# Tuning a nanobody against an IreB family regulatory phosphoprotein

The target is an IreB family regulatory phosphoprotein from Bacillota.

Target sequence: MDLTPQERQVLEVVFTALQERGYDPARQLAHFLVTGEPAYITAHRGARTQAQRLDRVRLVEALVRAYLEPQFRPSSSGNDSPHEGGRAGSG

Starting nanobody, numbered sequentially along the chain: EVQLVESGGGVVQPGGSLRLSCVASRIISSIKLAAWYRQTPGNQRDWLATIDDEDDTFYADSVKGRFTVSRDNAKNTVYLQMNSLRPEDTALYYCRDENRGYWGQGTLVTVSS

Structure prediction before any mutation:
């Protein structure tokens, strides 16, 4: 489940605008995604308006899957490579 | 390191008012995005109000019209004016530097007759 091009573009605008105003963009985005409160996103460069176009549940789902699914796959190392140990790493 | 210090808590009757203050204790500190939260025993911290570095303000529905957040950049201080207080506003009140993730220690507000 990948981010859409529109989601990627909005995130770039938002991240850049937050950096320009001296915020930690990851922290601000996390709060916005969890709460839906636009206060966490600066109004600078229209970022607040752009952020409100995001489907927050879809975006969070995509991020959670990208981080967690590789870590919680059932271990099946015997089937990853017949002769050399290949395994999914964490993290 | 930034240390946030809340003050202004106390005991007040229903319908009363209090003003909380949050100051960064170190001169190198500035609060760009400040928020107020509160916590009652057995519950998670609830967001109340936020003020950004452009002085835009935002409020939770539960306090809108009764609470006002403001700032004085010269003093590196953020305020929460609480009016028309109710017994359910009794809680430990925290300020937070949302840009850096720092919390204050909290100031207790008790609303009882």
């Amino acid at each position: 489940m990948d981010l859409t091009p529109q989601e990627r573009q909005v995130l770039e605008v938002v991240f850049t605008a937050l950096q320009e105003r001296g915020y930690d963009p990851a922290r601000q985005l996390a709060h916005f995604l969890v709460t839906g409160e636009p206060a966490y996103i600066t109004a600078h460069r229209g970022a607040r308006t752009q952020a409100q176009r995001l489907d927050r549940v879809r975006l969070v789902e995509a991020l959670v899957r990208a981080y967690l699914e590789p870590q919680f796959r059932p271990s099946s190392s015997g089937n990853d490579s017949p002769h050399e140990g290949g395994r999914a790493g964490s993290g | 390191e930034v240390q946030l210090v809340e003050s202004g808590g106390g005991v007040v009757q229903p319908g009363g008012s209090l003003r909380l203050s949050c100051v960064a204790s170190r001169i190198i500190s500035s609060i760009k995005l400040a928020a107020w939260y509160r916590q009652t025993p057995g519950n998670q911290r609830d967001w109340l109000a936020t003020i950004d570095d452009e002085d835009d303000t935002f409020y939770a529905d539960s306090v809108k019209g009764r609470f006002t957040v403001s700032r004085d950049n010269a003093k590196n201080t953020v305020y929460l004016q609480m009016n028309s207080l109710r017994p359910e506003d009794t809680a430990l009140y925290y300020c937070r530097d949302e840009n850096r993730g720092y919390w204050g220690q909290g100031t207790l507000v008790t609303v009882s007759s």

The structures and binding effects described here, however plausible, are computed rather than measured.

## The loops facing target Tyr23, Ala39 and Arg48

The first mutant combines T50L and D56N in CDR2, and predicted affinity decreases relative to the starting design. Binder Thr50 rests against target Ala39, while Asp56 forms a salt bridge with target Arg48. Leucine adds bulk and asparagine removes the charge. Either could hurt, but the mutant cannot be placed reliably enough to say which.

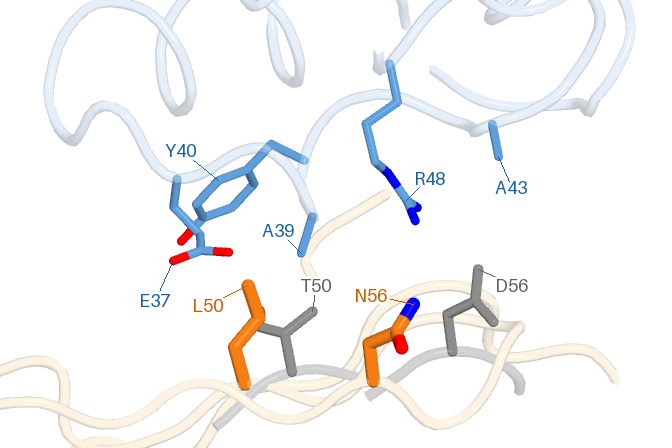
T50L and D56N near target Ala39 and Arg48, with old side chains in gray, new ones in orange and target residues in blue. Dashes in these pictures mark polar contacts in a single prediction; a bond that most other predictions lack is treated as absent in the text.

In CDR3, the pair E98L and N99L is disfavored by the calculation. Binder Glu98 lies against target Tyr40, and Asn99 skims a largely polar patch that includes target Asp24, Arg27 and Gln28. Two leucines may make the loop too greasy for that surface, though no dependable binding mode emerges.

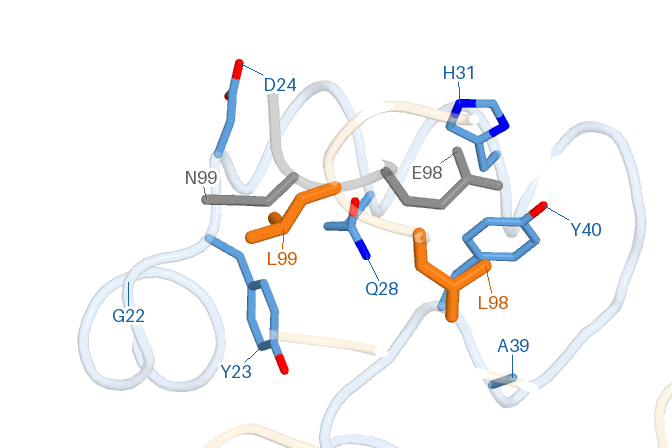
E98L and N99L with target Tyr23, Asp24, Gln28 and Tyr40.

L33I with D53E is inferior by the score. In CDR1, binder Leu33 touches target Tyr23 and Tyr40. Asp53 pairs with target Arg21 and hydrogen-bonds to Tyr23. Both substitutions keep the chemistry but alter the shape, so the uncertain pose hints that branching or reach matters here.

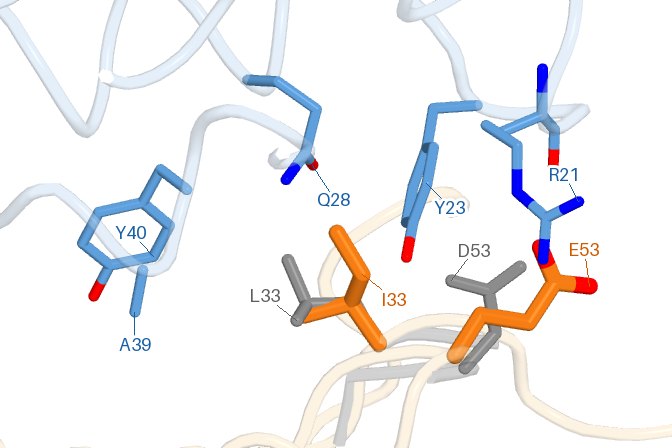
L33I and D53E, laid onto the earlier design's pose, near target Arg21, Tyr23 and Tyr40.

Predicted affinity decreases with K32H and F58H. Binder Lys32 hydrogen-bonds to the backbone of target Arg21 and lies along Gly22 and Tyr23, while Phe58 covers target Pro38, Ala39 and Arg48. Histidine is shorter than lysine and more polar than phenylalanine, and may suit neither job. The model settles on no clear complex.

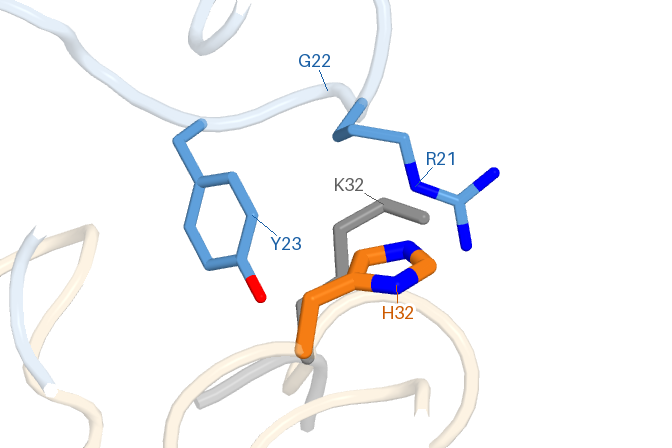
K32H, laid onto the earlier design's pose, beside target Arg21, Gly22 and Tyr23.

## The surface from target Pro38 to Tyr40 and its neighbors

With F58L and E98L, predicted affinity increases sharply. Binder Leu58 keeps the contacts with target Pro38 and Arg48 but lets go of Ala39. Leu98 now sits against both Ala39 and Tyr40, and its backbone hydrogen-bonds to target Arg27 and Gln28. Binder Asp52 trades its salt bridge with Arg48 for hydrogen bonds to target Thr42 and the Ala43 backbone, and the Lys32 backbone bonds to target Tyr23.

Leucine plausibly suits a methyl group and an aromatic ring better than glutamate does. Yet E98L lost when paired with N99L, so its partner matters and neither substitution earns sole credit. Both carry forward in the best design so far.

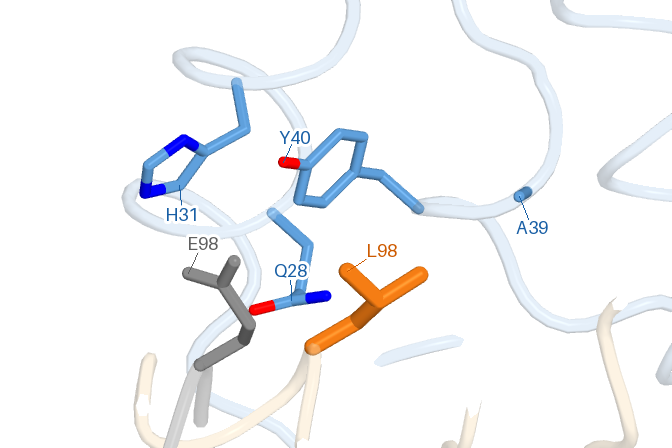
E98L among target Gln28, His31, Ala39 and Tyr40.

The next mutant, T57I with R96D, is strongly disfavored by the calculation. In the best design so far, binder Arg96 hydrogen-bonds to target Tyr40 and Thr57 only grazes target Arg48. Neither replacement holds a lasting contact, and the bonds from binder Lys32 to target Tyr23 and from Asp52 to target Thr42 disappear. Putting a short acid in place of the long Tyr40 donor is the likelier cause.

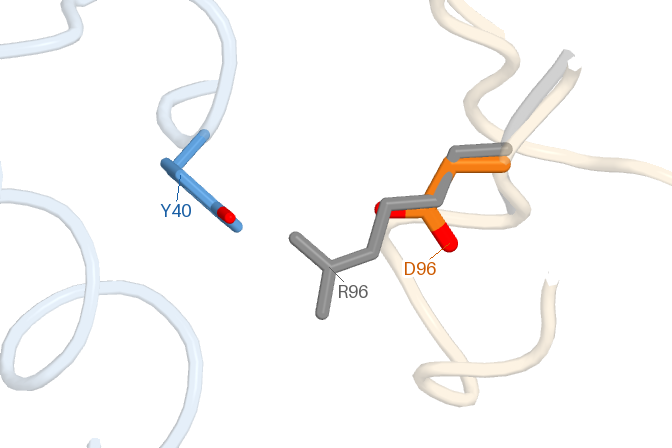
R96D beside target Tyr40.

T57P and L58V together are far inferior by the score. Proline constrains the backbone at binder position 57, which has little direct contact, and valine may be too short to reach target Pro38 and Arg48 as Leu58 does. With the docking unresolved, both remain guesses.

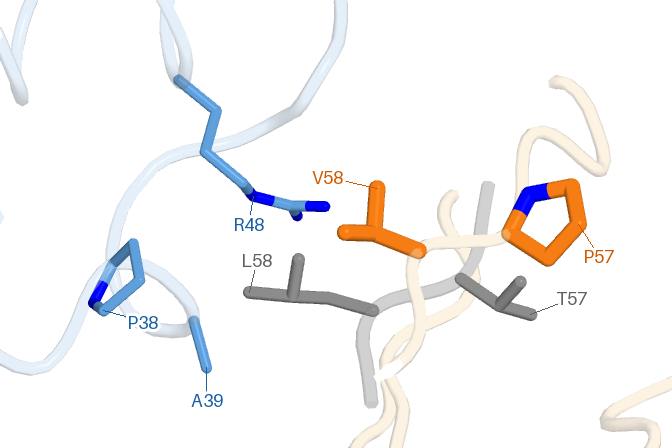
T57P and L58V near target Pro38, Ala39 and Arg48.

For L58D with L98R, predicted affinity decreases steeply. The binder's two leucines cover target Pro38, Ala39 and Tyr40, and charged groups would be costly to bury there. Aspartate might in principle pair with target Arg48, but no credible complex appears.

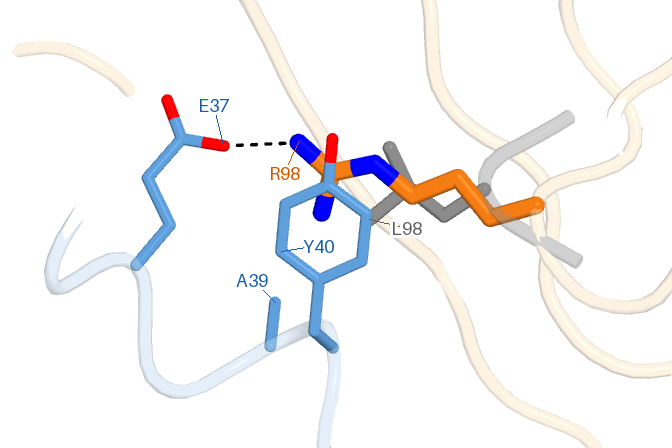
L58D's partner substitution, L98R, near target Glu37, Ala39 and Tyr40.

The combination of E54D, T57I and N99T is disfavored by the calculation. Binder Asp54 gains a salt bridge with target Arg21 but gives up the hydrogen bond Glu54 made to target His44. Thr99 stays against target Tyr23 without the backbone bond to Arg27, and Ile57 has no stable partner. Binder Asp56 gains a salt bridge with target Arg48, while Asp52 loses its bonds to target Thr42 and Ala43. New ion pairs evidently do not guarantee a better prediction.

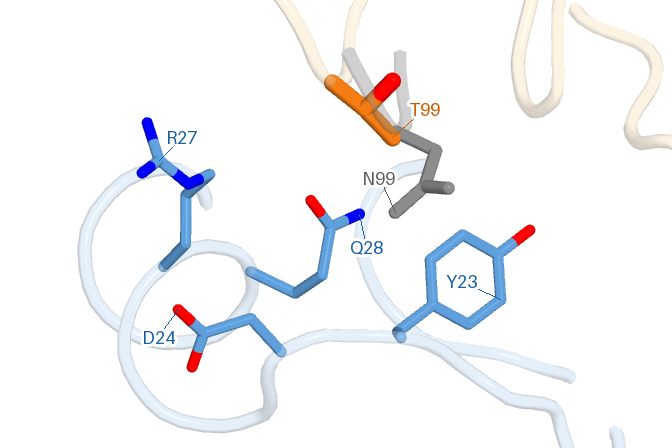
N99T with target Tyr23, Asp24, Arg27 and Gln28.

## CDR1 and CDR2 between target Tyr23 and Thr42

L33I paired with D52W is far inferior by the score. Binder Asp52 hydrogen-bonds to target Thr42 and the Ala43 backbone, an arrangement a bulky indole is unlikely to reproduce. Isoleucine also reshapes the binder's contact with target Tyr23 and Tyr40. The pose is too doubtful to separate these effects.

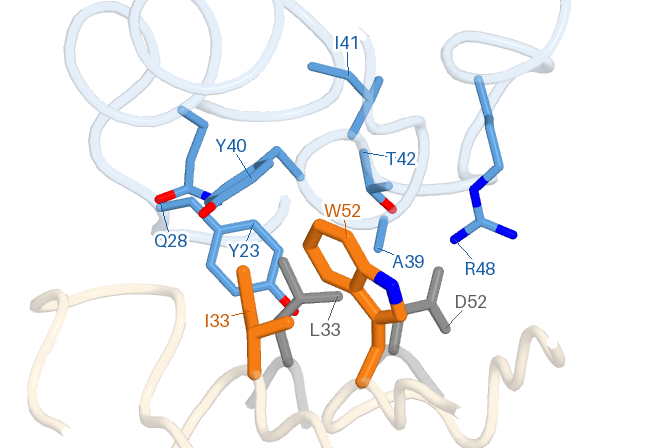
L33I and D52W among target Tyr23, Tyr40, Thr42 and Arg48.

Predicted affinity decreases greatly with K32V, L33K and T50R. Valine cannot make the side-chain hydrogen bond that binder Lys32 offers the target's Arg21 backbone. The other two substitutions bring long, positive side chains to target Tyr23, Tyr40 and Ala39, where compact neutral ones sat. These are plausible penalties, though the mutant has no trustworthy placement.

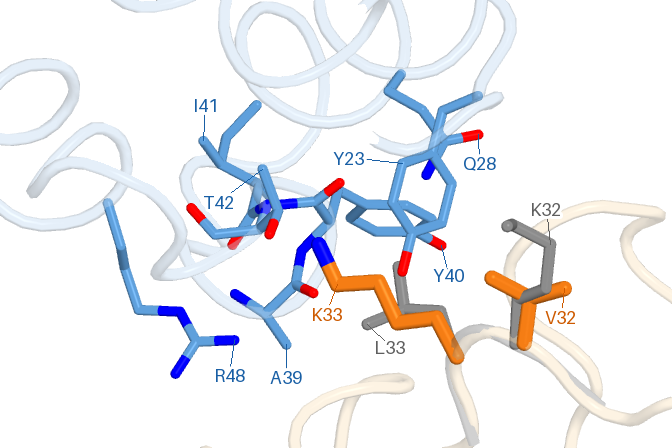
K32V and L33K, laid onto the earlier design's pose, near target Tyr23, Ala39 and Tyr40.

The calculation heavily disfavors T50V with D52W, again without a well-defined complex. Valine is about the size of binder Thr50, so it looks a mild change beside target Ala39. Tryptophan at 52 has now featured in two large losses, which makes it the main suspect, although it is never tested alone.

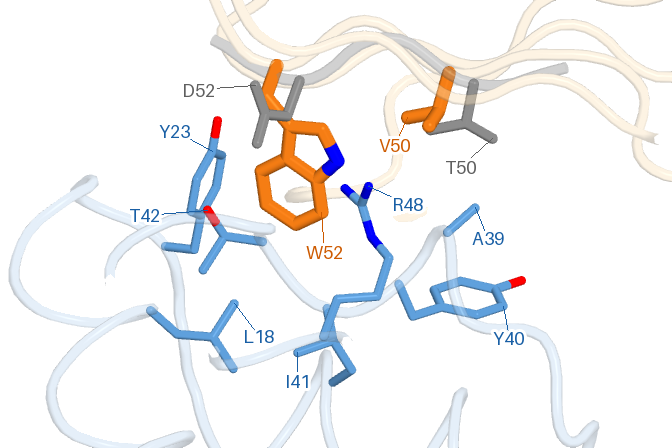
T50V and D52W near target Ala39, Tyr40, Thr42 and Arg48.

## The rim along target Arg21, Arg27 and Arg48

A mutant carrying T50S, E54G and R100E is superior by the score. Binder Ser50 only brushes target Ala39, while Gly54 drops the contacts with target His44 and hardly reaches Arg21. Nearby, binder Asp52 regains its salt bridge with target Arg48, Asp53 hydrogen-bonds to target Thr42, and Lys32 bonds to the backbone of target Gly22.

Glu100, like the arginine it replaces, makes only glancing contact with target Arg27, but the charge reversal may relieve repulsion. The smaller side chains may also let CDR2 settle differently. All three substitutions pass into the best design so far.

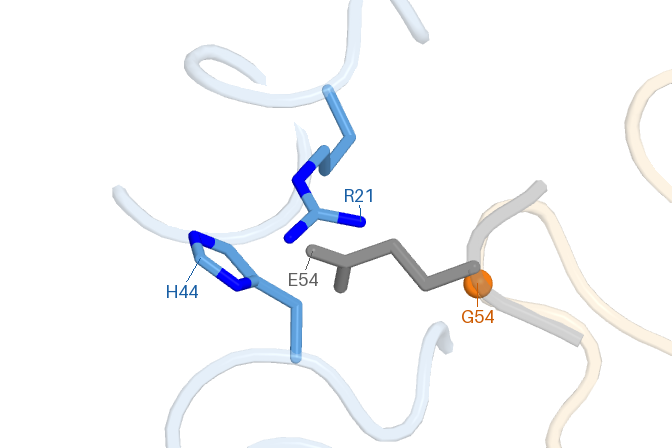
E54G beside target Arg21 and His44.

With L33M, D56P and L98K, predicted affinity decreases by a wide margin. Proline removes binder Asp56's salt bridge to target Arg48, lysine brings charge to Leu98's place on target Ala39 and Tyr40, and methionine alters the fit against target Tyr23. The binding geometry is left undetermined, so blame cannot be divided.

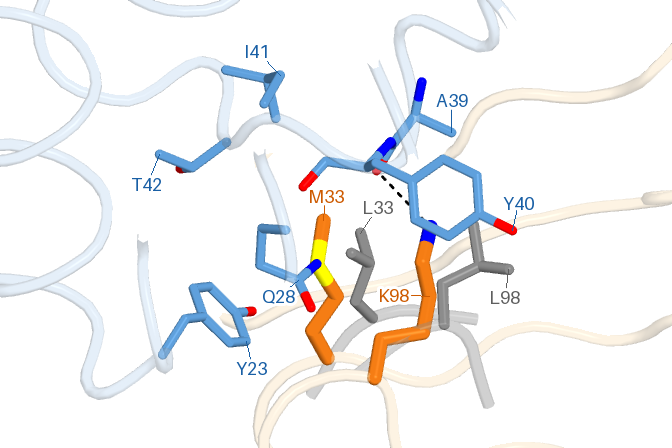
L33M and L98K near target Tyr23, Gln28, Ala39 and Tyr40.

T57I and N99T, this time without E54D, are favored by the calculation, and both join the best design so far. Binder Ile57 makes no persistent target contact. Thr99 keeps what Asn99 had, lying against target Tyr23 with a backbone hydrogen bond to Arg27. Framework Tyr37 gains contact with target Glu37, while binder Leu33 leaves target Tyr40 and Lys32 comes close to the like-charged target Arg21.

These contacts do not readily explain the gain. The same pair lost alongside E54D in an earlier background, so its value seems to depend on the surrounding residues.

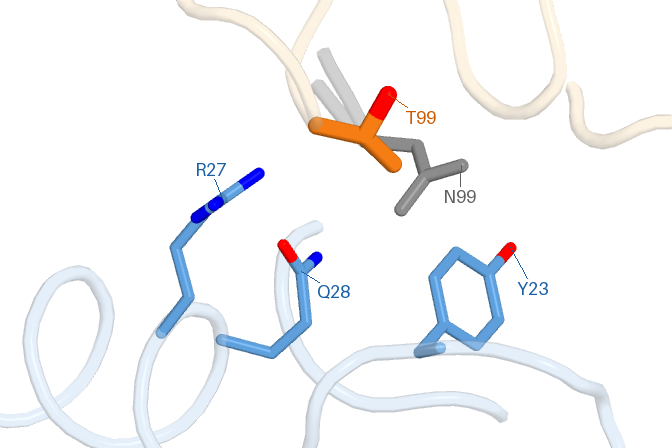
N99T beside target Tyr23, Arg27 and Gln28.

The conservative pair D56E and R96K is inferior by the score. Binder Lys96 preserves the hydrogen bond to target Tyr40. Glu56, however, merely rests on target Ala43, losing both the bond to its backbone and the salt bridge with Arg48. That suggests the length of the acid matters as well as its charge.

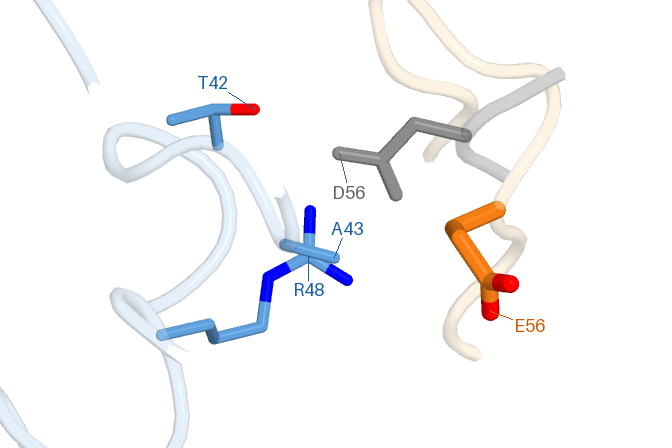
D56E near target Thr42, Ala43 and Arg48.

## The polar contacts around target Tyr23

K32V with E100D is strongly disfavored by the calculation. Binder Asp100 retains the salt bridge that Glu100 now makes with target Arg27. Val32 still touches target Tyr23, but loses Gly22 and the hydrogen bond to the Arg21 backbone. Binder Asp52 also switches from target Arg21 to Arg48. Lysine's reach and hydrogen bond may be worth more than the cost of sitting near a positive charge.

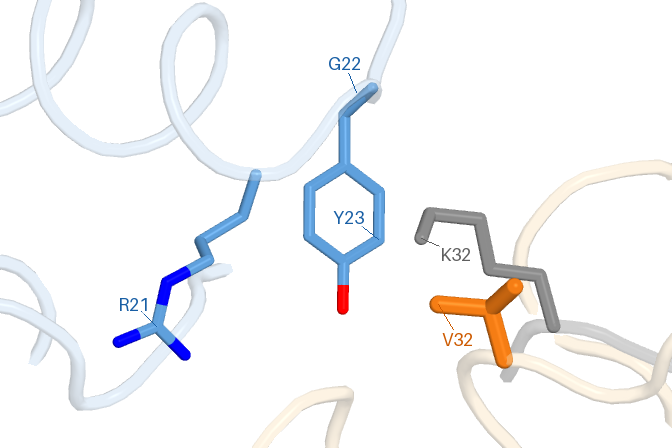
K32V beside target Arg21, Gly22 and Tyr23.

Predicted affinity decreases markedly for L33G, L98N and E100S. Glycine strips away the binder side chain lying on target Tyr23, asparagine puts a polar group at target Ala39 and Tyr40, and serine cannot form a salt bridge with target Arg27. No convincing pose remains, perhaps because three supports change at once.

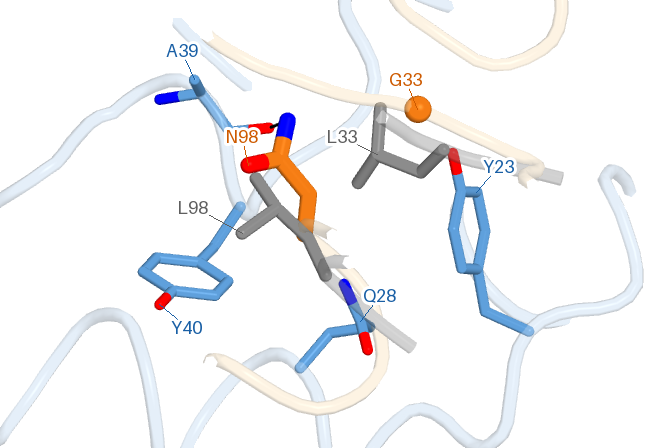
L33G and L98N near target Tyr23, Gln28, Ala39 and Tyr40.

The mutant with S50N, D52E and D56S is far inferior by the score. Asparagine adds bulk near target Ala39, glutamate lengthens the binder acid paired with target Arg21, and serine removes the charge facing target Arg48. A disrupted CDR2 network is a reasonable inference, but the model offers no firm complex to inspect.

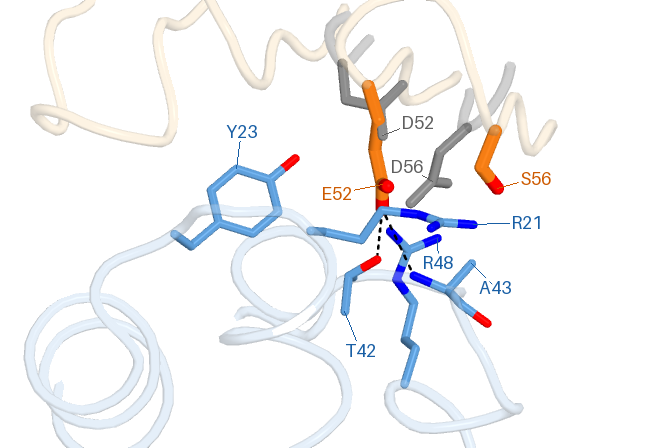
D52E and D56S among target Arg21, Thr42, Ala43 and Arg48.

## What this target wants from a binder

The best design overall carries T50S, E54G, T57I, F58L, E98L, N99T and R100E. It is far superior to the start by the score, and its interface is predicted with confidence.

Final nanobody: EVQLVESGGGVVQPGGSLRLSCVASRIISSIKLAAWYRQTPGNQRDWLASIDDGDDILYADSVKGRFTVSRDNAKNTVYLQMNSLRPEDTALYYCRDLTEGYWGQGTLVTVSS

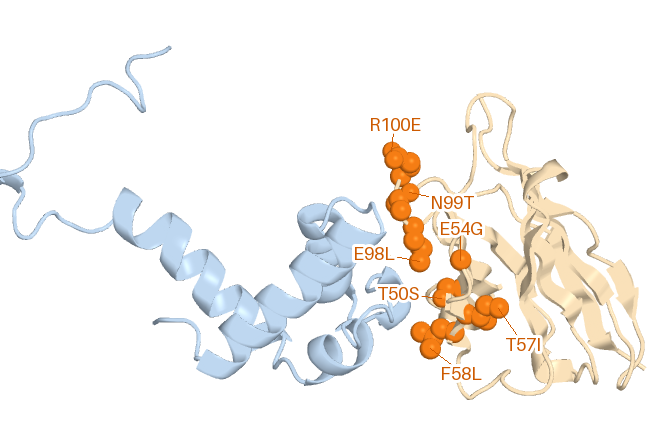
The whole final complex, with the target in pale blue, the binder in pale orange and side chains that differ from the start as orange spheres.

The predictions favor a nonpolar center. Binder Leu58 and Leu98 cover target Pro38, Ala39 and Tyr40, with framework Trp47 also on Ala39, while Leu33 and Thr99 meet target Tyr23. Long hydrogen-bond donors suit binder positions 32 and 96, where lysine reaches the target's Arg21 backbone and arginine reaches Tyr40. Framework Tyr37 adds a hydrogen bond to target Glu37.

Around that center, the predictions favor acids facing the target's arginines: binder Asp52 and Asp53 at Arg21, Asp56 at Arg48, and Glu100 at Arg27. Small residues are accommodated at binder positions 50 and 54.

The disfavored mutants argue against swapping Leu58 or Leu98 for charged residues, adding bulk at 50 or 52, shortening Lys32, replacing Leu33, or lengthening the CDR2 aspartates. Every substitution was tested in company, so these preferences are best treated as patterns to test one position at a time.